Biochemist: A tyrosine on one of the target's helices sits in the middle of this site, among leucines and a proline. What are we working with?

Structural biologist: A family 9 glycosyl transferase from Cyanophyceae and a 93-residue minibinder. Every structure and outcome here comes from computation, not from an assay.

Biochemist: The target sequence is: MQIDWQEVKRLLVVVVGDPAVMPALHRLKILAHAKITLLATQHLADTAGLCAIFCTTNWVNVSKETGLVKKLCNLRFNAAIIFTAQSESPYPLAYLCYLAGIPIRVGQSKEFGGSVLSHWIKPPLEDLPKIDPHLYLLDAVNFPFTVIPDL

The starting binder is: VEVEDEDDEDFEFEDEEDLEIIDQIFEEMEGESPRVRRLRARLRAARAAGDPGELREALKELVAEYGMSLRTLKQFVRLYREYRRYRRRLRRQ

In silico complex, binder last:
């Protein structure tokens, strides 16, 4: 189903591992009316320019953290976008989002995960050079672009 | 480039509550196919027979249908237990 990004008021951005997500994170600022929260499985390199609108959580392993389901339920996110490093699975964090009642859960995987992702995106074909997989994910779910006059 | 995923042999689901939770997790998870239905039935049969080798094998195949490992399923079980505790506290209020 197509996502109405203009109706998303609280967006959870999940970063699993250490992917190179800065171009995608900058693009997320297009939703100026939305409150964006960052959830990371490890400490990310300093993103000071983005931290004014994101919260970094000091998590290492989902199976060891307690109270995450309650915390996410209480924040009532409309959507979650899950960015993963190449070797990581989106599914543990996607399941957390599912249990927290987040209705839109976007992620990339070569493998099918049932309804754990509401929007399951296959990664770009590896024979296409130089595609940023995180921008590809945003394109695949029709995330808005900056409007630039006729370029 | 190795990898020894550590693996599956280290992750045992030890009690009946874990197995009940696993069945509930997959019942709630959409995308059930005829193959998944057969694997769930195989899992229930292995459980009833008390056959731990068959139980483990059925679980490995079931999680593979969803692109997961037994380690990921263990994380799902822990998250589901946390969710049940949270929901019980809400009902008492």
């Amino acid at each position: 189903m197509q996502i109405d990004w203009q109706e998303v008021k609280r967006l959870l951005v999940v970063v699993v591992g250490d992917p190179a997500v800065m171009p995608a994170l900058h693009r997320l600022k297009i939703l100026a009316h939305a409150k964006i929260t960052l959830l990371a499985t490890q400490h990310l390199a300093d993103t000071a320019g983005l931290c004014a609108i994101f919260c970094t959580t000091n998590w290492v392993n989902v199976s060891k953290e307690t109270g995450l389901v309650k915390k996410l339920c209480n924040l009532r996110f409309n959507a979650a976008i899950i960015f993963t490093a190449q070797s990581e699975s989106p599914y543990p964090l996607a399941y957390l989002c599912y249990l927290a009642g987040i209705p839109i859960r976007v992620g990339q995987s070569k493998e099918f995960g049932g309804s754990v992702l509401s929007h399951w995106i296959k990664p770009p074909l590896e024979d296409l050079p130089k595609i940023d997989p995180h921008l590809y994910l945003l394109d695949a779910v029709n995330f808005p672009f900056t409007v630039i006059p006729d370029l | 480039v190795e990898v020894e995923d550590e693996d599956d042999e280290d992750f045992e689901f030890e009690d009946e509550e874990d197995l009940e939770i696993i069945d509930q997790i997959f019942e709630e998870m959409e995308g059930e196919s005829p193959r998944v239905r057969r694997l769930r039935a195989r899992l229930r049969a292995a459980r009833a027979a008390g056959d731990p080798g068959e139980l483990r094998e059925a679980l490995k195949e079931l999680v593979a249908e969803y692109g997961m490992s037994l380690r990921t399923l263990k994380q799902f079980v822990r998250l589901y237990r946390e969710y049940r505790r949270y929901r019980r506290r809400l009902r008492r209020q």

Each design modifies the best so far, the template. If we make the binder replacement Y83F, do we lose affinity?

Structural biologist: Yes, predicted affinity falls. Y83, on binder helix 5, rests against target V69 and L99, whereas phenylalanine keeps only L99. The hydroxyl may supply the extra reach. Y83 stays.

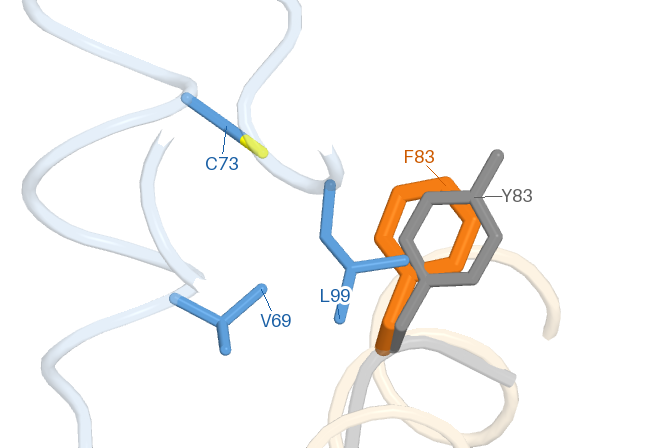
Y83F with target V69, C73 and L99; close-ups show the old side chain in gray, the new in orange and the target in blue. Here and below, any dashes link polar atoms that lie close in one sampled model; the discussion ignores those that don't recur across predictions.

Biochemist: Explain whether E28L gains or loses affinity against the template.

Structural biologist: It gains predicted affinity. The glutamate, on helix 2, only grazes target Y98 and S115. Leucine settles against both, plus Y95 and V116, and the binder shifts. This largely hydrophobic patch probably suits a hydrocarbon better than a charge. E28L enters the template.

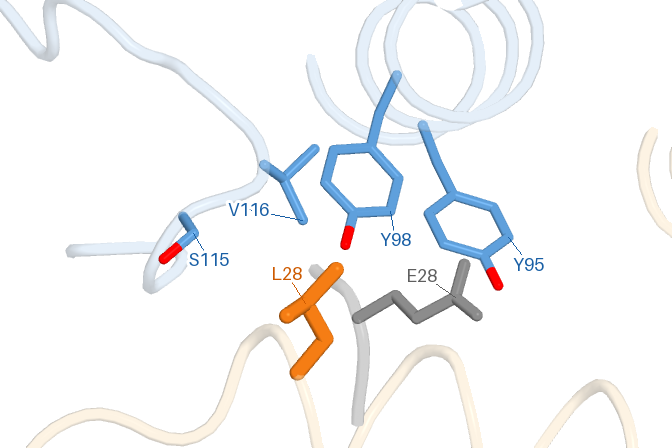
E28L with target Y95, Y98, S115 and V116, the old binder laid onto the new pose.

Biochemist: Is the binder worse after E16D, D23E and E82L?

Structural biologist: Yes, it is predicted to bind far worse. E16 and D23, on helix 2, have no lasting target contact, while E82, on helix 5, touches target V69. The variant has no reliable placement, so the cause is unclear.

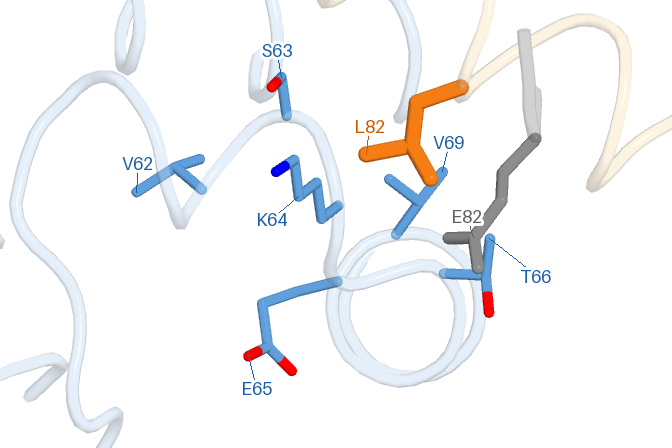
E82L with target V62 through T66 and V69.

Biochemist: If we make L28I, M68K and F76Y, do we lose affinity?

Structural biologist: Yes, predicted affinity drops steeply. The binder sits differently: I28 meets target Y95, L96 and L99, abandoning Y98, S115 and V116. Loop residue 68 loses target P92, and residue 76, on helix 5, moves from P92 and L93 to Y95, Y98 and L99. Altered branching, charge or polarity could each be responsible.

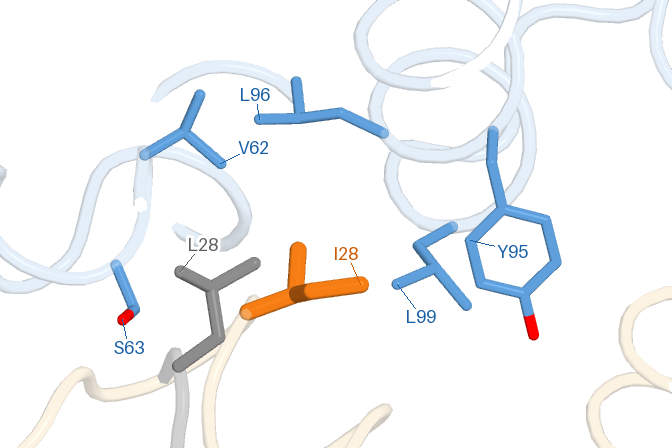
L28I with target Y95, L96 and L99, the old binder laid onto the new pose.

Biochemist: Does the E65Y, L79M, Y80R variant gain or lose affinity?

Structural biologist: It loses heavily in the prediction. E65, on helix 4, only brushes target E111. On helix 5, L79 covers target L96, while Y80 covers Y95, L96 and L99 and hydrogen-bonds to the P92 backbone. Disturbing that packing may matter, but the new arrangement is too uncertain to interpret.

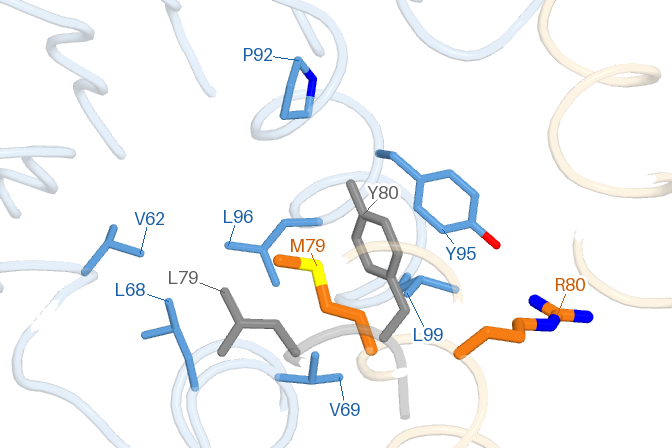
Y80R and L79M with target P92, Y95, L96 and L99.

Biochemist: Is binding worse after M29P, S33I and F76L?

Structural biologist: Yes, modelled binding is much worse, with no dependable pose. In the template, M29 lies against target Y91, G113 and V116, F76 against P92 and L93, and loop residue S33 has no steady partner. Proline lacks a backbone NH and might distort helix 2, though it isn't tested alone.

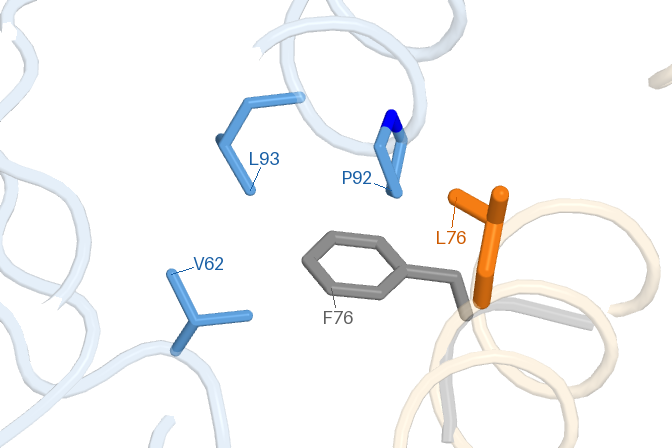
F76L with target V62, P92 and L93, the variant laid onto the earlier pose.

Biochemist: If we make L28Y, G67D and F76L, does affinity fall?

Structural biologist: Yes, sharply, according to the model, which cannot place the binder confidently. Tyrosine might crowd the patch L28 fills, and aspartate restricts a loop glycine that skims target S87 and S89. F76L also recurs, so blame stays unassigned.

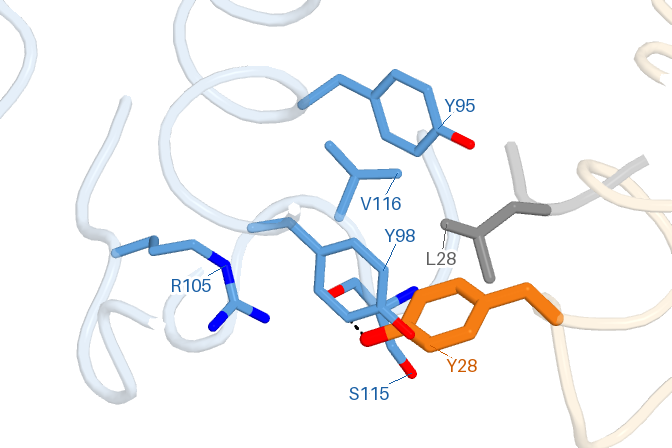
L28Y with target Y95, Y98, S115 and V116.

Biochemist: Explain whether L28R, Y80H and Y86F gain or lose affinity.

Structural biologist: They lose a great deal of predicted affinity, and the binder shifts. R28 keeps target Y98 and a hydrogen bond to S115, but leaves Y95 and V116. H80 hydrogen-bonds to target Y95 but gives up L96. On helix 5, F86 loses target V69 and the tyrosine's hydrogen bond to N74. Thinner hydrophobic packing is a plausible cause.

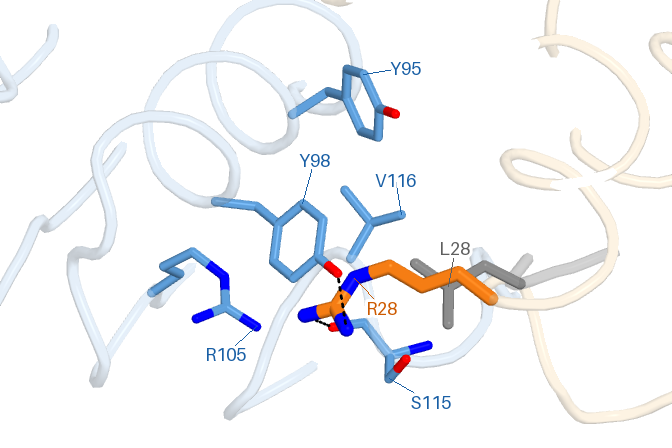
L28R with target Y95, Y98, S115 and V116.

Biochemist: Is the binder worse after F76M, R78V and E82L?

Structural biologist: No, it is predicted to bind better. M76 keeps target P92 and exchanges L93 for Y95, perhaps because a flexible chain fits around those rings. Residue 78, also on helix 5, has no steady contact either way, and L82 only grazes target V69. Binder L28 gains a backbone hydrogen bond with target S115. All three enter the template and share the credit.

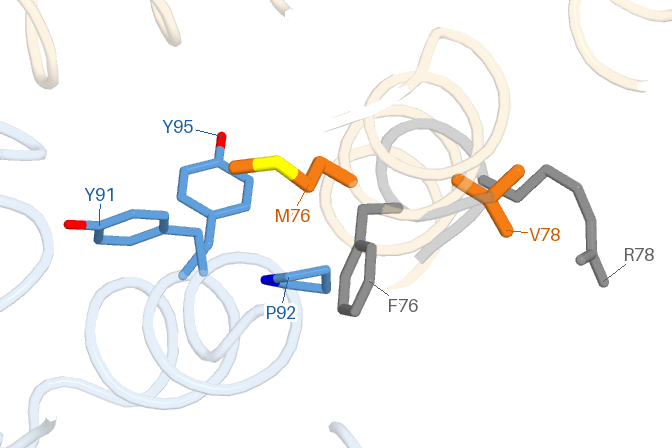
F76M and R78V with target Y91, P92 and Y95, the old binder laid onto the new pose.

Biochemist: If we make E65K, Y80F and L82F, do we lose affinity?

Structural biologist: Yes, computed affinity falls. K65 still only brushes target E111, despite the opposite charge. F80 keeps target Y95 but loses L99. F82 reaches target V62, E65 and T66, which apparently doesn't compensate.

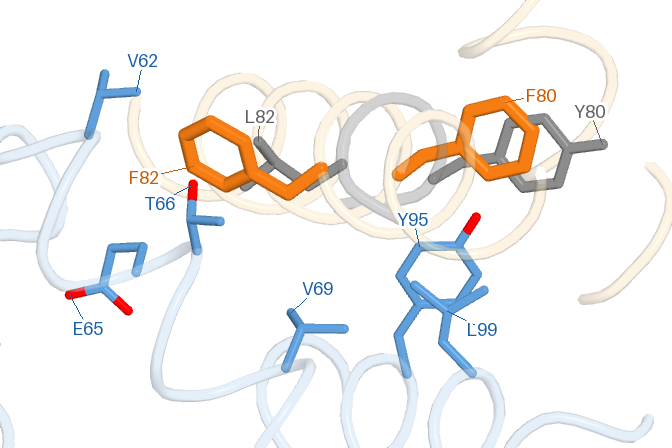
L82F and Y80F with target V62, E65, T66, Y95 and L99.

Biochemist: Does the E30D, Y80K, L82V variant gain or lose affinity?

Structural biologist: It gains predicted affinity. Loop residue 30, previously without a steady partner, now skims target G114. K80 preserves contact with target Y95 and L99, presumably through its hydrocarbon stem. Compact V82 nestles against target K64 and T66, and binder M76 adds target Y91. The three join the template together.

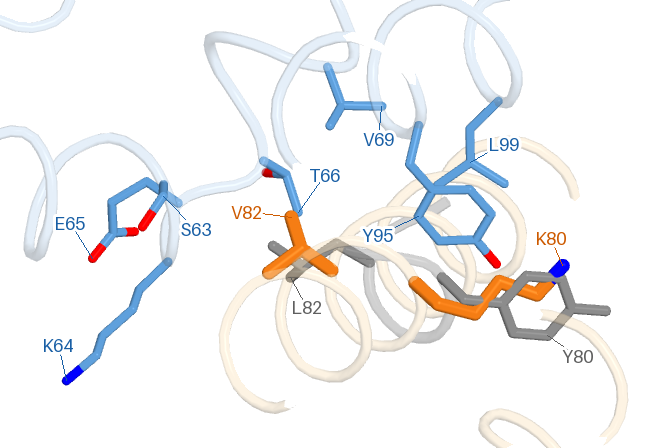
L82V and Y80K with target K64, T66, Y95 and L99.

Biochemist: Is binding worse after L28F, M68F and Y86F?

Structural biologist: Yes, far worse in the model. F28 keeps leucine's neighbors, F68 adds target G113 to Y91, and F86 loses target T66. Meanwhile binder M29 loses target Y91 and trades its backbone bond with G114 for one with S115. The added rings may displace it.

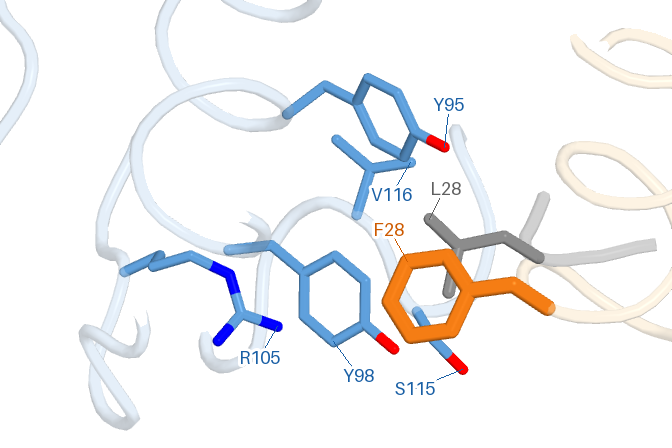
L28F with target Y95, Y98, S115 and V116.

Biochemist: If we make K80L alone, do we lose affinity?

Structural biologist: Yes, the predicted loss is large. Leucine touches target Y95 and L99 just as lysine does, although binder M29 loses its backbone bond to target G114. The local contacts don't explain so large a drop, and K80 stays.

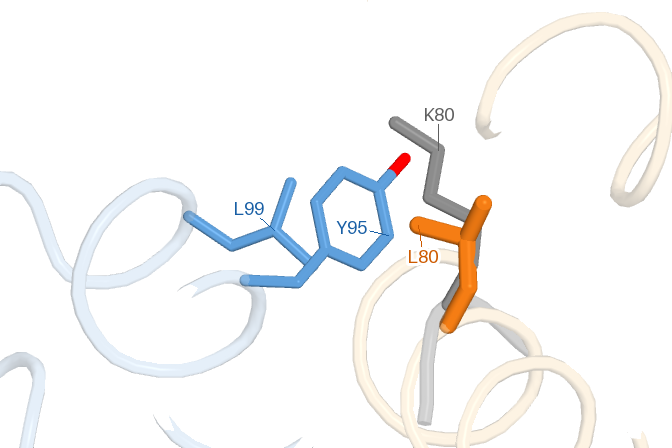
K80L with target Y95 and L99.

Biochemist: Explain whether Q75V, M76F and R85N gain or lose affinity.

Structural biologist: They lose much predicted affinity. All lie on helix 5. V75 adds target W59 to P92, but F76 loses P92. The shorter N85 gives up arginine's contact with target T66 and its hydrogen bond to the K64 backbone. Binder M29 also loses target Y91, G114 and V116, so both helices may be less well seated.

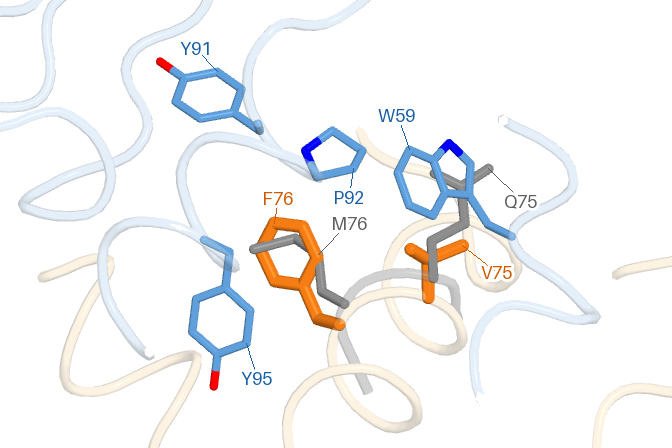
M76F and Q75V with target W59, Y91, P92 and Y95.

Biochemist: Is the binder worse after I25F?

Structural biologist: Yes, predicted binding is far worse. Either side chain on helix 2 touches target Y95, but with phenylalanine, binder M76 loses target Y91. The larger ring may disturb its neighbors' fit.

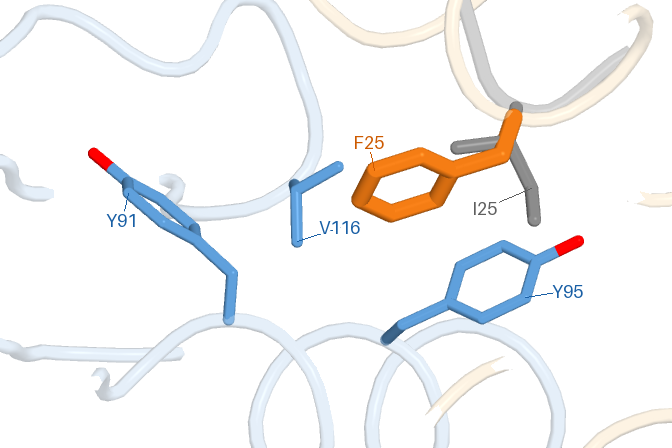
I25F with target Y91, Y95 and V116.

Biochemist: If we make E65R, M76A and K80N, does affinity fall?

Structural biologist: Yes, computed affinity falls a long way. R65 finds no steady partner. A76 keeps target P92 but loses Y91 and Y95, probably for lack of reach. N80 retains lysine's partners and hydrogen-bonds to Y95, yet binder L28 comes away from target S115.

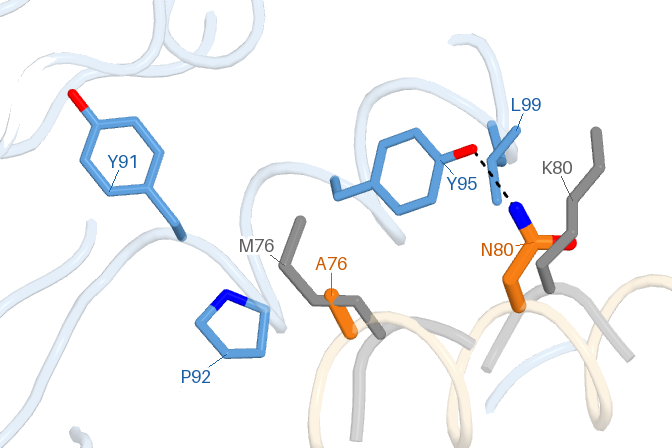
M76A and K80N with target Y91, P92, Y95 and L99.

Biochemist: Does the A48R, Y66M, Y86L variant gain or lose affinity?

Structural biologist: It loses predicted affinity. Residue 48, on helix 3, has no steady contact in either form. Y66, on helix 4, lies against target F112 and G113, whereas methionine only grazes E111 and F112. L86 keeps target V69 and K70 but loses T66 and C73. Broad rings probably cover these surfaces better.

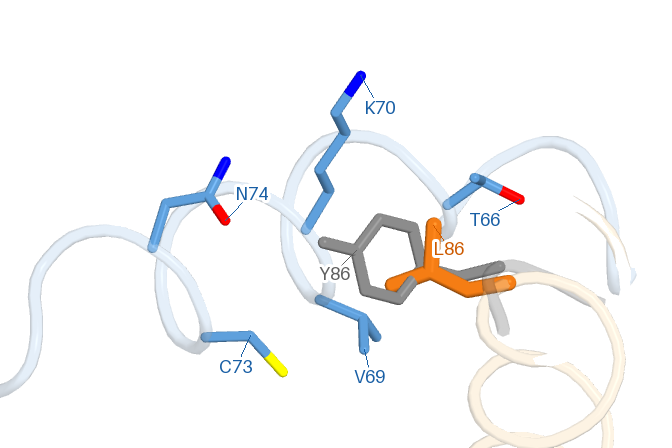
Y86L with target T66, V69, K70, C73 and N74.

Biochemist: Which design is best overall?

Structural biologist: The one carrying E28L, E30D, F76M, R78V, Y80K and E82V. Its interface is confidently modelled, and it is predicted to bind far better than the starting binder.

Its sequence is: VEVEDEDDEDFEFEDEEDLEIIDQIFELMDGESPRVRRLRARLRAARAAGDPGELREALKELVAEYGMSLRTLKQMVVLKRVYRRYRRRLRRQ

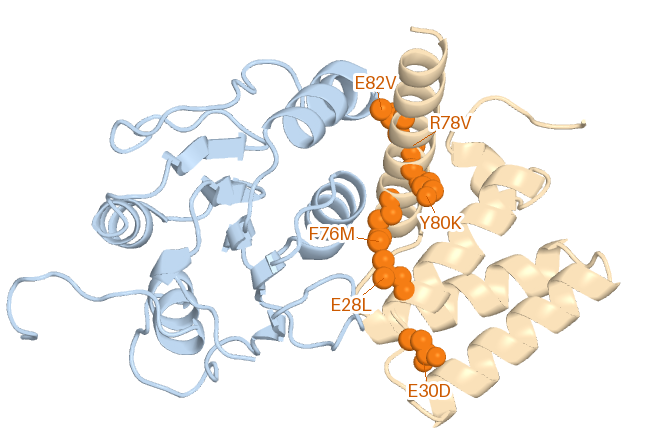
The final complex, with the target pale blue, the binder pale orange and side chains that differ from the start as orange spheres.

Biochemist: What does this target want from a binder?

Structural biologist: The predictions favor nonpolar, non-aromatic packing around target Y91, P92 and Y95, supplied by binder I25, L28, M29 and M76. Leucine at 28 is the one gain isolated by a single replacement. Binder L28 and M29 also pair their backbones with target S115 and G114, while Y66 covers F112 and G113.

Along helix 5, they favor leucine at 79 against target L96, lysine at 80 across Y95 and L99, and tyrosine at 83 on L99. Compact V82, long R85 and aromatic Y86 cover the target surface from K64 to C73, though that evidence comes from grouped replacements.

They disfavor phenylalanine at 25 or 83 and leucine at 80, and, less certainly, swapping L28 for a ring or a charge. Extra bulk or hydrophobicity is no sure gain, especially when it unseats contacts elsewhere.